User: The target is a cold shock domain-containing protein from Micrococcales.

Target sequence: MPSGKVRFYNEDKGFGFIHGDDGQEVFLHASVLPQGAEVRQGTRLEYGVAEGKRGPQALSVRVIETPRAVKRDRKSADEMAVIVEDLVGLLDGLGERLKQGHFPERAQSRQVATMLRRVADDFDV

Starting minibinder: SKELEEIFEEFEDEMDELFGSALYKMQEFSKEAKKELKKLLGGKFPRLEKYFIEVELDEEFKKIIKEAMKKVDEIEEEFKKKLKELFKEEE

Predicted complex (target, then binder):
Amino acid sequence: MPSGKVRFYNEDKGFGFIHGDDGQEVFLHASVLPQGAEVRQGTRLEYGVAEGKRGPQALSVRVIETPRAVKRDRKSADEMAVIVEDLVGLLDGLGERLKQGHFPERAQSRQVATMLRRVADDFDV
Amino acid sequence: SKELEEIFEEFEDEMDELFGSALYKMQEFSKEAKKELKKLLGGKFPRLEKYFIEVELDEEFKKIIKEAMKKVDEIEEEFKKKLKELFKEEE
């Protein structure tokens, strides 16, 4: 019933982690994978969750979608447009505070910088 | 033997603790990152919030996973050493 994306999977060691659509981080062991399943970063899974010695663990795993080619150019114009709309609003607010002499706190400044760099990367695909 | 069983139990316990710790760190970071983003974004920009939380999680989870993989290798090497010592004593 829960679903999410594989964030990391190491085939040699037989483990990985799932980032749930609900925001829960879940441990994935190779033993719960369907026989013959290929799992890698970006694979979408449907699974049950149980508490174990390693924290939340995936059970009854089913593969929903395995990416054939994971490319950085997959964001649509519609997706980027809404991100840009929100970014303009954020920058307007920051600009107004800067005019008043209020620089964001150092941690917030780093978050803004990281965000701007990632948006730039998504345009520069 | 009883010694062999103890070596396997210790190995599994160390692995359980390692992965439990890594998963806990990931979940705590996710909670803190969401909290900090709400401070920055004021709840006004939910689409940007969703987009950026993925960015922050990617960067931090790479670090947590890298540390975890290093410790997995160390635990496996320690396990192999203990097996070698045990079989050496049985000669």
């Amino acid at each position: 019933m829960p679903s999410g994306k594989v964030r990391f999977y190491n085939e040699d060691k037989g483990f990985g982690f799932i980032h749930g659509d609900d925001g829960q981080e879940v441990f994935l062991h190779a033993s719960v994978l369907p026989q013959g399943a290929e799992v890698r970063q970006g694979t979408r899974l449907e699974y049950g969750v149980a508490e174990g010695k390693r924290g939340p663990q995936a059970l009854s795993v089913r593969v929903i979608e395995t990416p054939r080619a994971v490319k950085r150019d997959r964001k649509s114009a519609d997706e980027m447009a809404v991100i840009v709309e929100d970014l303009v609003g954020l920058l307007d607010g920051l600009g107004e505070r800067l005019k008043q002499g209020h620089f964001p706190e150092r941690a917030q400044s780093r978050q803004v910088a990281t965000m701007l760099r990632r948006v730039a990367d998504d345009f520069d695909v | 033997s009883k010694e062999l069983e103890e070596i396997f139990e210790e190995f599994e316990d160390e692995m359980d603790e390692l992965f439990g710790s890594a998963l806990y760190k990931m979940q705590e970071f996710s909670k803190e990152a969401k909290k900090e983003l709400k401070k920055l974004l004021g709840g006004k920009f939910p689409r940007l919030e969703k987009y950026f939380i993925e960015v922050e999680l990617d960067e931090e989870f790479k670090k947590i996973i890298k540390e975890a993989m290093k410790k997995v290798d160390e635990i496996e090497e320690e396990f192999k050493k203990k097996l070698k010592e045990l079989f050496k004593e049985e000669e």

Expert: All structures and effects on binding here are computed, and none has been measured.

User: Round 1 changes the binder by E12W+F19Q+M69H+E76K. What happens?

Expert: Binder Glu12 and Glu76 form salt bridges with target Arg54 and Lys13. Binder Phe19 rests on target Phe15, Phe27 and Arg54, and binder Met69 on target Phe8, Lys13 and Phe15. Predicted binding is greatly reduced, and the complex can no longer be modelled reliably. Losing both charge pairing and greasy cover for the target's aromatic rings is a plausible cause.

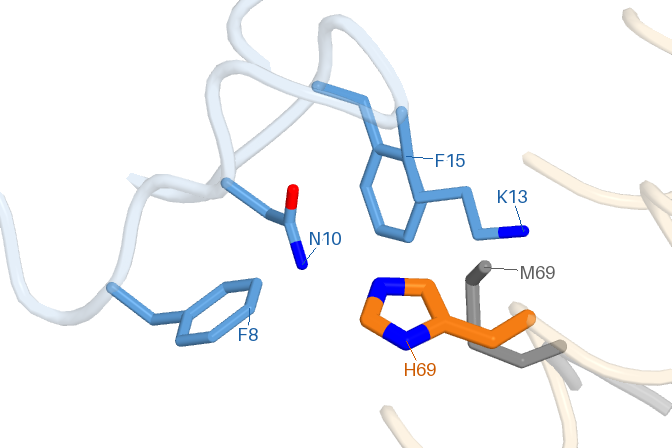
M69H near target Phe8, Asn10, Lys13 and Phe15, with the old side chain gray, the new one orange and target residues blue. In every panel, a dashed line is a polar contact in that particular model; the text follows the consensus of the predictions, so the two can differ.

User: What about L23H+E36N+E54D+V55Y?

Expert: In helix 1, Leu23 nestles among target Phe17, Glu25, Val26, Gly55 and Pro56, and Glu36 grazes target Gln111. In helix 2, Glu54 pairs with target Arg7 and Val55 touches target Arg118. The set is expected to hurt. His23 keeps only target Gly55 and Pro56, Asp54 loses the salt bridge, and binder Gln27 releases target Glu25. A polar ring probably fits Leu23's site poorly.

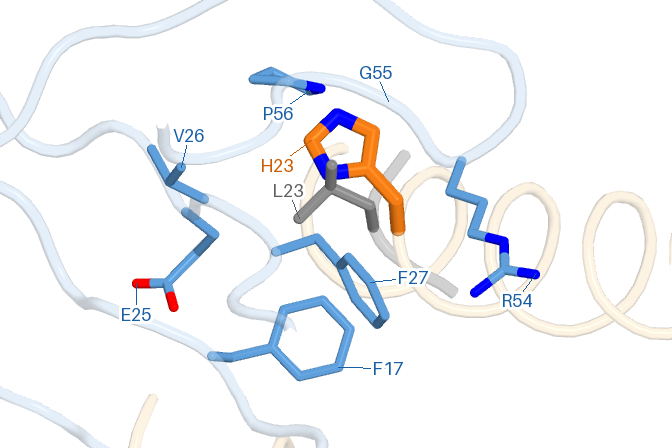
L23H among target Phe17, Glu25, Val26, Phe27, Gly55 and Pro56.

User: And F19M+Q27K+K34E+E54T?

Expert: Besides the Phe19 and Glu54 contacts, this involves Gln27, hydrogen-bonded to the backbone of target Glu25, and Lys34, which brushes target Gly23. The calculation strongly disfavors it. The other new residues make no lasting contact, while Met19 keeps target Phe15 and Phe27 but loses Arg54. Binder Glu12 and Asp16 also lose their bridges to that arginine, suggesting Phe19 helps position it.

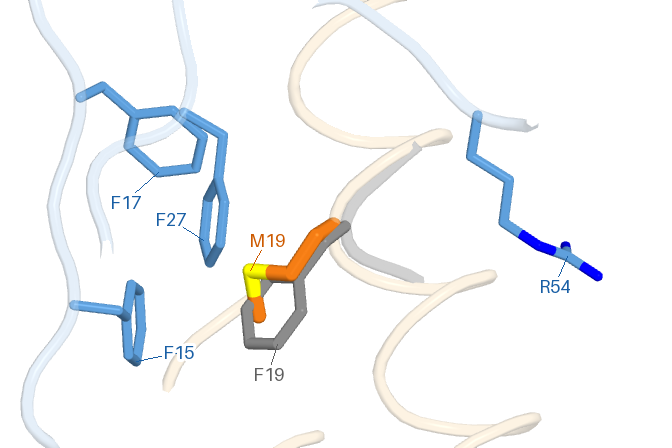
F19M beside target Phe15, Phe17, Phe27 and Arg54.

User: How does E12D+L40S+Y51K+I65F fare?

Expert: Glu12 pairs with target Arg54, Leu40 lies on the target helix around Gln111, and Ile65 touches target Phe8 and Phe17. Tyr51 sits among target Lys75, Ile83, Arg118, Val119 and Asp122, hydrogen-bonding to Asp122 and the Arg118 backbone. The result is inferior by the score. Asp12 loses its bridge, Ser40 hydrogen-bonds to target Gln111, and Phe65 spreads further. Lys51 pairs with target Asp122 but gives up the ring's packing and nears the like-charged Lys75, probably a poor trade.

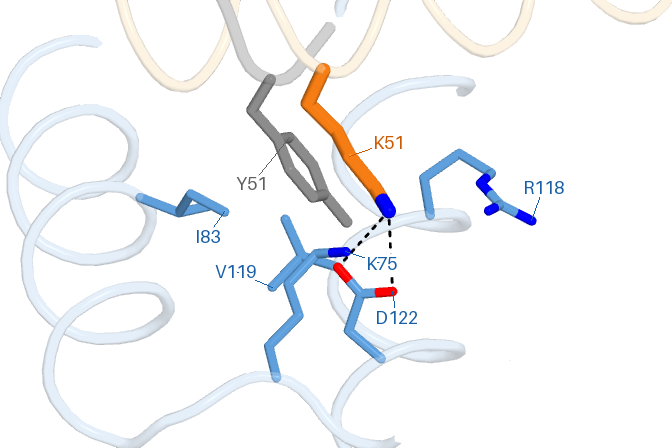
Y51K among target Lys75, Ile83, Arg118, Val119 and Asp122.

User: What does L23A+M26I do?

Expert: Binder Leu23 and Met26, a helical turn apart, both cover target Phe17 and Glu25. This pair is expected to hurt badly, and no dependable binding arrangement emerges. Alanine likely leaves a cavity, and branched isoleucine may lack methionine's reach.

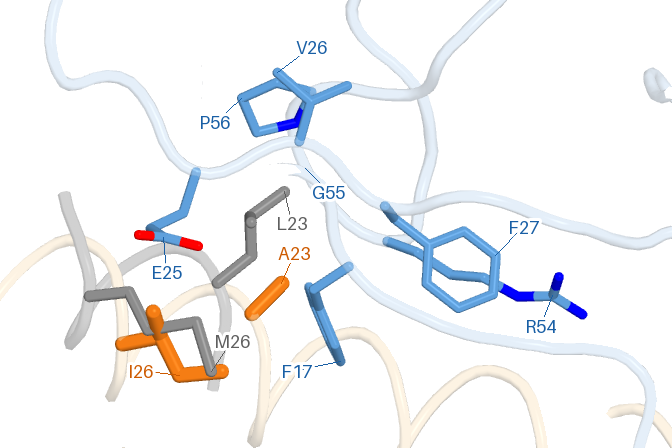
L23A+M26I near target Phe17, Glu25, Val26, Phe27, Gly55 and Pro56.

User: And F52M+V55K?

Expert: In helix 2, Phe52 touches target Met115, and Val55 touches target Arg118. Predicted binding is improved, making this the current lead. Met52 reaches target Thr114 and Arg118 as well as Met115, while Lys55 keeps target Arg118 and adds a salt bridge to Asp122. Long, flexible side chains seem to suit this helical surface, though either change could be responsible.

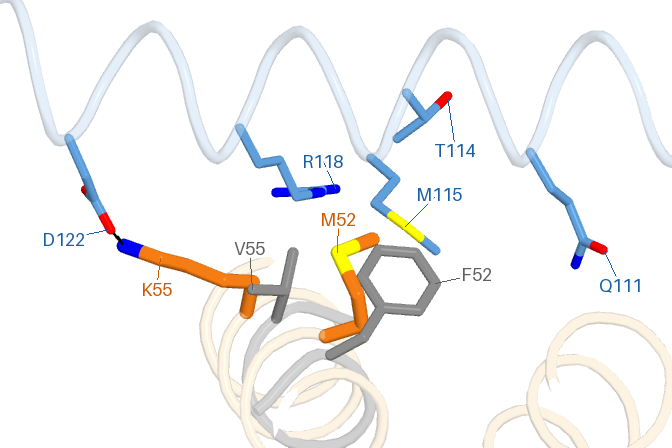
F52M+V55K beside target Gln111, Thr114, Met115, Arg118 and Asp122.

User: What comes of adding E6R+Q27N+Y51F+F61S?

Expert: Glu6 has no lasting target contact, Gln27 binds the backbone of target Glu25, Tyr51 fills the site by target Ile83, and Phe61 leans on target Arg7 and Glu25. The calculation favors the set, so it joins F52M+V55K in the current lead. Asn27 keeps the backbone bond, and Phe51 keeps the packing without tyrosine's hydrogen bonds. Ser61 hydrogen-bonds to target Arg7, while binder Leu57 reaches target Glu25 and binder Lys50 bonds to the backbone of target Asp21. Less bulk at 61 may let helix 2 settle, but no change is isolated.

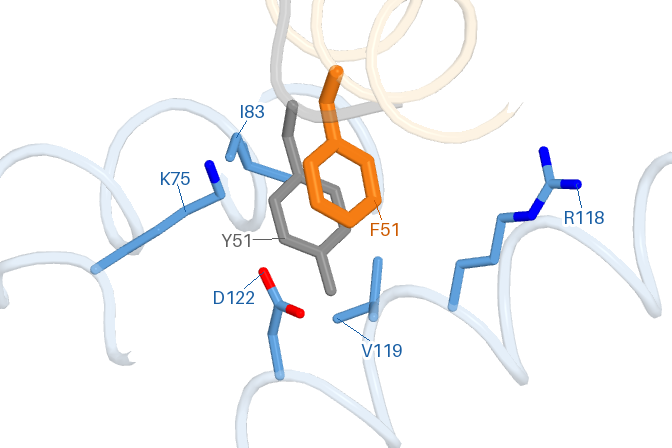
Y51F among target Lys75, Ile83, Arg118, Val119 and Asp122.

User: How about R47H+D73N?

Expert: Binder Arg47 touches target Val82 and bridges to Glu85 and Asp86, and binder Asp73 pairs with target Lys13. Predicted binding is essentially unchanged, and the current lead stays. His47 retains its packing and backbone bond to target Asp86, and Asn73 hydrogen-bonds to target Lys13. The lost salt bridges appear dispensable, perhaps because water competes for them.

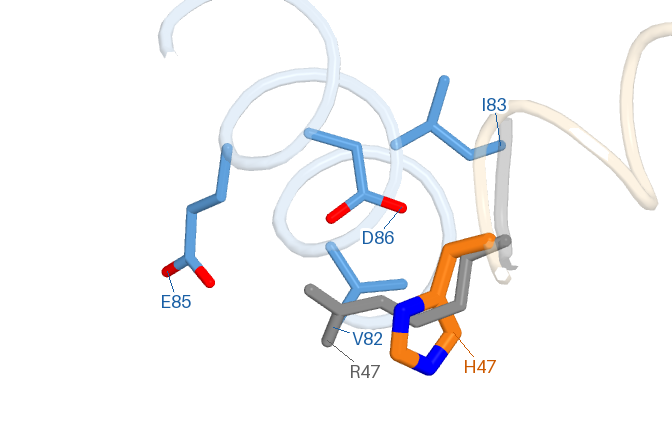
R47H beside target Val82, Ile83, Glu85 and Asp86.

User: And L37M+R47H?

Expert: Leu37, in helix 1, only skims target Met115, and Arg47 has the contacts just described. The score puts this about level with the current lead, which is kept. Met37 remains marginal, and His47 touches target Val82 and Ile83 with its backbone bond intact. Position 47 again seems not to need arginine.

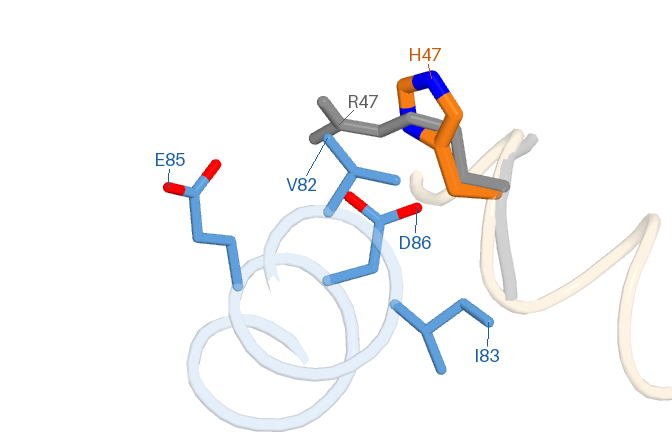
R47H near target Val82, Ile83, Glu85 and Asp86.

User: What happens with L48W+E59D?

Expert: Binder Leu48 lies against target Asp86 and Leu87, and binder Glu59 pairs with target Arg118. These changes are heavily disfavored by the calculation. Asp59 keeps its bridge, while Trp48 trades target Leu87 for Ile83, Met115 and Val119. Binder Ser61 loses its bond to target Arg7, so the bulky ring may displace helix 2.

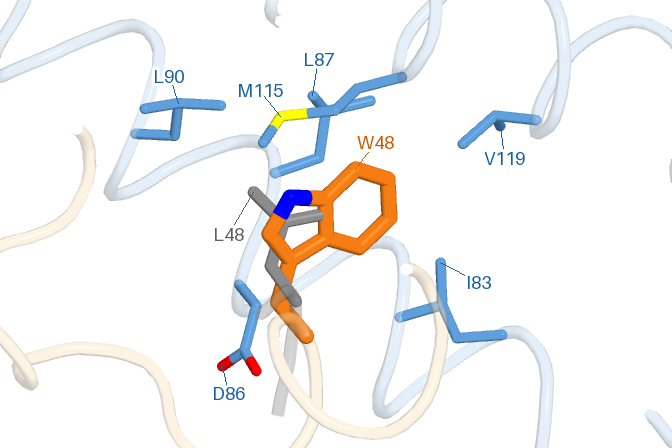
L48W among target Ile83, Asp86, Leu87, Leu90, Met115 and Val119.

User: What about M26Q+F45Y?

Expert: Met26 covers target Phe17 and Glu25, and Phe45, in the binder's loop, rests on target Asp86, Gly89 and Leu90. Predicted binding is reduced. Both replacements keep those neighbors, and Tyr45 adds a hydrogen bond to the backbone of target Gly89. A polar amide may cover target Phe17 less well, but the contacts give no clear explanation.

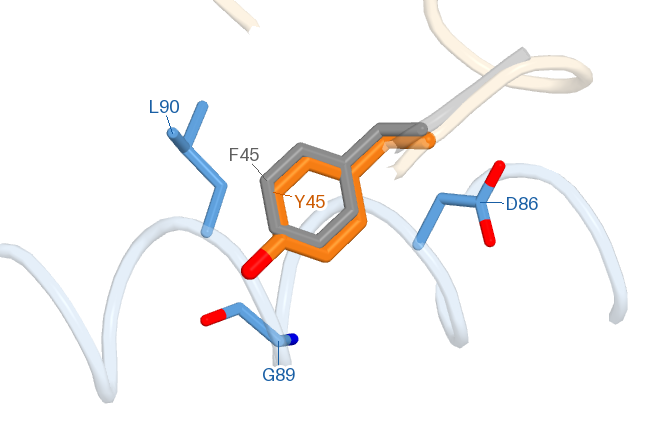
F45Y beside target Asp86, Gly89 and Leu90.

User: And D16S+L40A+L48F+M52I?

Expert: Asp16 bridges to target Arg54, while Leu40, Leu48 and Met52 lie along the target's helices, near Gln111, Leu87 and Met115 respectively. The design is far inferior by the score. Ser16 loses the bridge, Ala40 loses contact, and Ile52 loses target Thr114. Phe48 spreads wider, but binder Arg47 loosens from target Glu85 and Asp86. As with tryptophan, crowding at 48 may contribute.

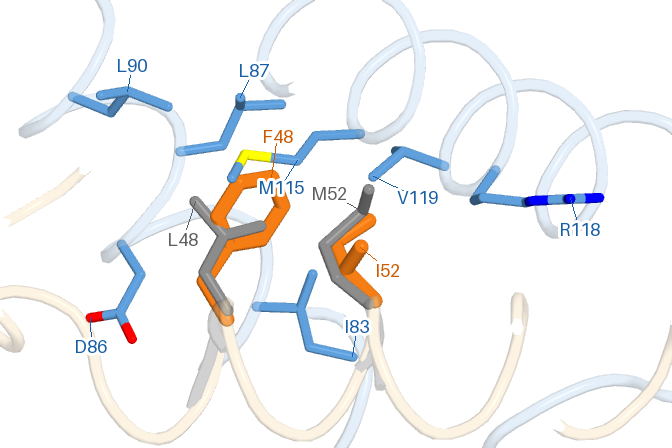
L48F+M52I among target Ile83, Asp86, Leu87, Leu90, Met115, Arg118 and Val119.

User: How does L40N+E76D compare?

Expert: Binder Leu40 touches target Gln108, Gln111 and Met115, and binder Glu76 pairs with target Lys13. The pair is expected to make little difference and is not carried forward. Asp76 keeps the bridge, and Asn40 hydrogen-bonds to target Gln111 and, through its backbone, Gln108. Polar contacts can apparently substitute for leucine at this glutamine-rich spot.

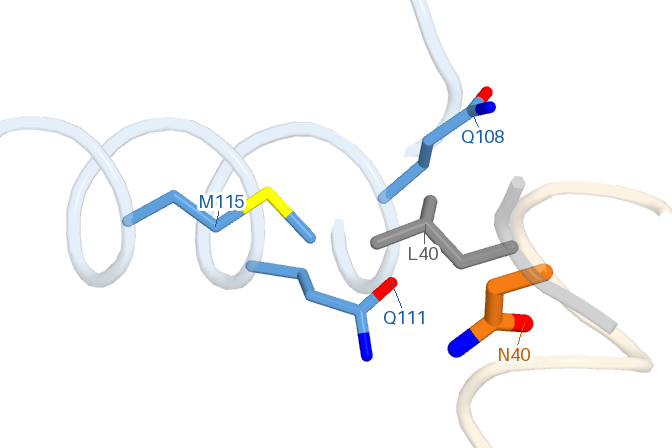
L40N beside target Gln108, Gln111 and Met115.

User: What does A22G+F45M+K50N+F51Y do?

Expert: Ala22 brushes target Phe17, Phe45 rests by target Leu90, Lys50 bonds to the backbone of target Asp21, and Phe51 fills the site by target Ile83. Predicted binding is sharply reduced. Gly22 and Asn50 lose contact, Met45 keeps its neighbors, and Tyr51 regains hydrogen bonds. Tyrosine was present in earlier leads, so glycine weakening helix 1 or the missing ring at 45 may matter more.

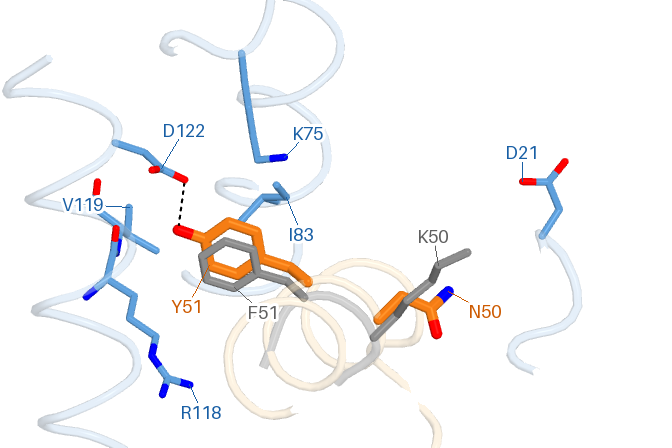
F51Y+K50N near target Asp21, Lys75, Ile83, Arg118, Val119 and Asp122.

User: And L41F+F51W+S61F+M69E?

Expert: Leu41 touches target Leu90 and Met115, Phe51 reaches from target Lys75 to Asp122, Ser61 bonds to target Arg7, and Met69 covers target Phe8 and Phe15. The calculation disfavors this by a wide margin. Phe41 gains neighbors, but Trp51 loses target Lys75 and Asp122, and Phe61 loses the hydrogen bond. Glu69 bonds to target Asn10 yet puts charge against aromatic rings. Excess bulk and that charge are both plausible causes.

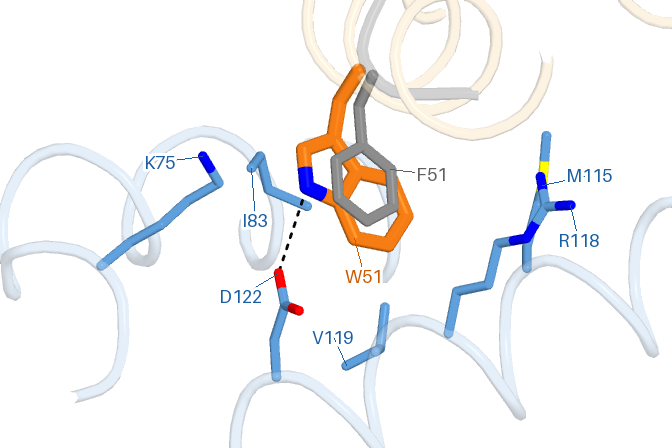
F51W among target Lys75, Ile83, Met115, Arg118, Val119 and Asp122.

User: What about D13E+S30T+L57M+S61F?

Expert: Asp13 makes no lasting contact, Ser30 grazes target Gly23, Leu57 touches target Arg7 and Glu25, and Ser61 bonds to that arginine. The set is expected to hurt. Glu13 and Thr30 alter little, Met57 swaps target Glu25 for His19, and Phe61 replaces the hydrogen bond with packing. This fits a preference for a small polar residue at 61, without proving it.

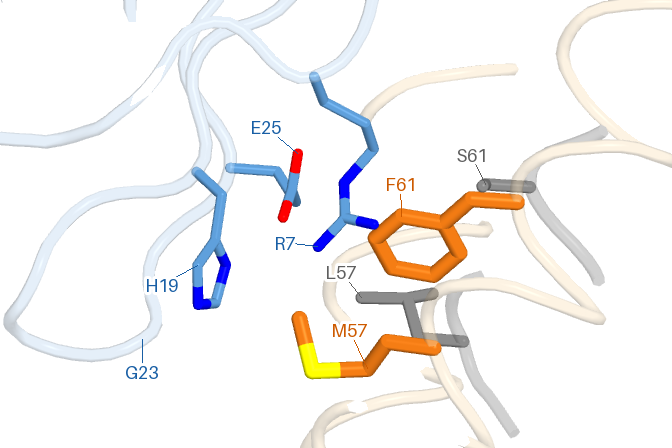
L57M+S61F beside target Arg7, His19, Gly23 and Glu25.

User: How does F51L+I65F fare?

Expert: Binder Phe51 touches target Lys75, Ile83, Arg118, Val119 and Asp122, and binder Ile65 touches target Arg7, Phe8 and Phe17. It is markedly inferior by the score. Leu51 loses target Lys75 and Asp122, Phe65 trades target Arg7 for Phe15, and binder Arg47 loses its salt bridges. Leucine may underfill its site, while the ring at 65, also part of round 4's setback, may shift the helix.

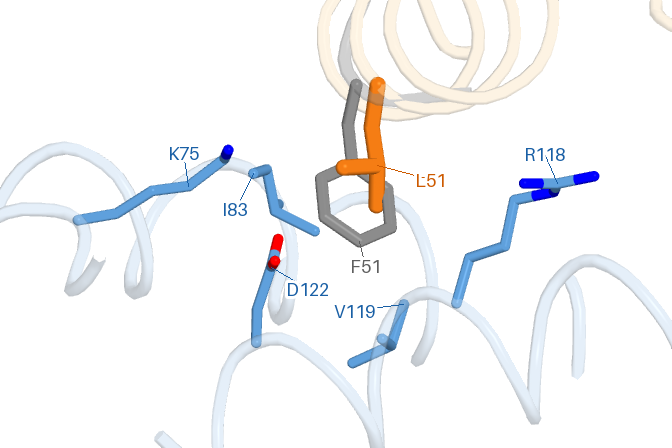
F51L among target Lys75, Ile83, Arg118, Val119 and Asp122.

User: Which design is best overall?

Expert: The round 7 design, carrying E6R+Q27N+Y51F+F52M+V55K+F61S. Its predicted binding is greatly improved over the start, and its interface is modelled with confidence.

Its sequence: SKELERIFEEFEDEMDELFGSALYKMNEFSKEAKKELKKLLGGKFPRLEKFMIEKELDEESKKIIKEAMKKVDEIEEEFKKKLKELFKEEE

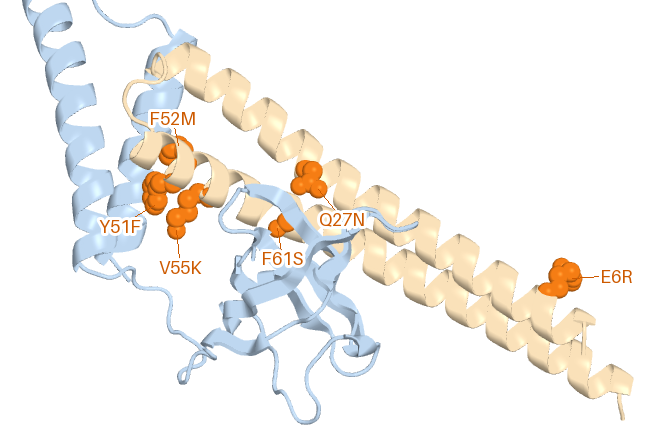
The final complex, with the target pale blue, the binder pale orange and side chains that differ from the start as orange spheres.

User: What does this target want from a binder?

Expert: The predictions favor covering two surfaces, though the changes came in groups, so individual preferences are inferred. On the target's sheet, around Phe8, Phe15, Phe17 and Phe27, they favor hydrophobic binder residues: Phe19, Leu23, Met26, Ile65 and Met69. Around these, binder acids at 12 and 16 pair with target Arg54, an acid at 76 with target Lys13, an amide at 27 with the backbone of target Glu25, and a small serine at 61 with target Arg7.

On the target's helices, they favor binder Phe45 and Leu41 by target Leu90, leucine at 48, a six-membered aromatic ring at 51, flexible Met52 over target Met115, and Lys55 reaching target Asp122. Binder positions 40, 47 and 73 appear to tolerate some polar substitutes.

The predictions argue against polar or undersized residues over the target's aromatic patch, losing the bridges to target Arg54, rings at binder positions 48, 61 and 65, and lysine, leucine or tryptophan at 51. Fit seems to matter more than simply touching more of the target.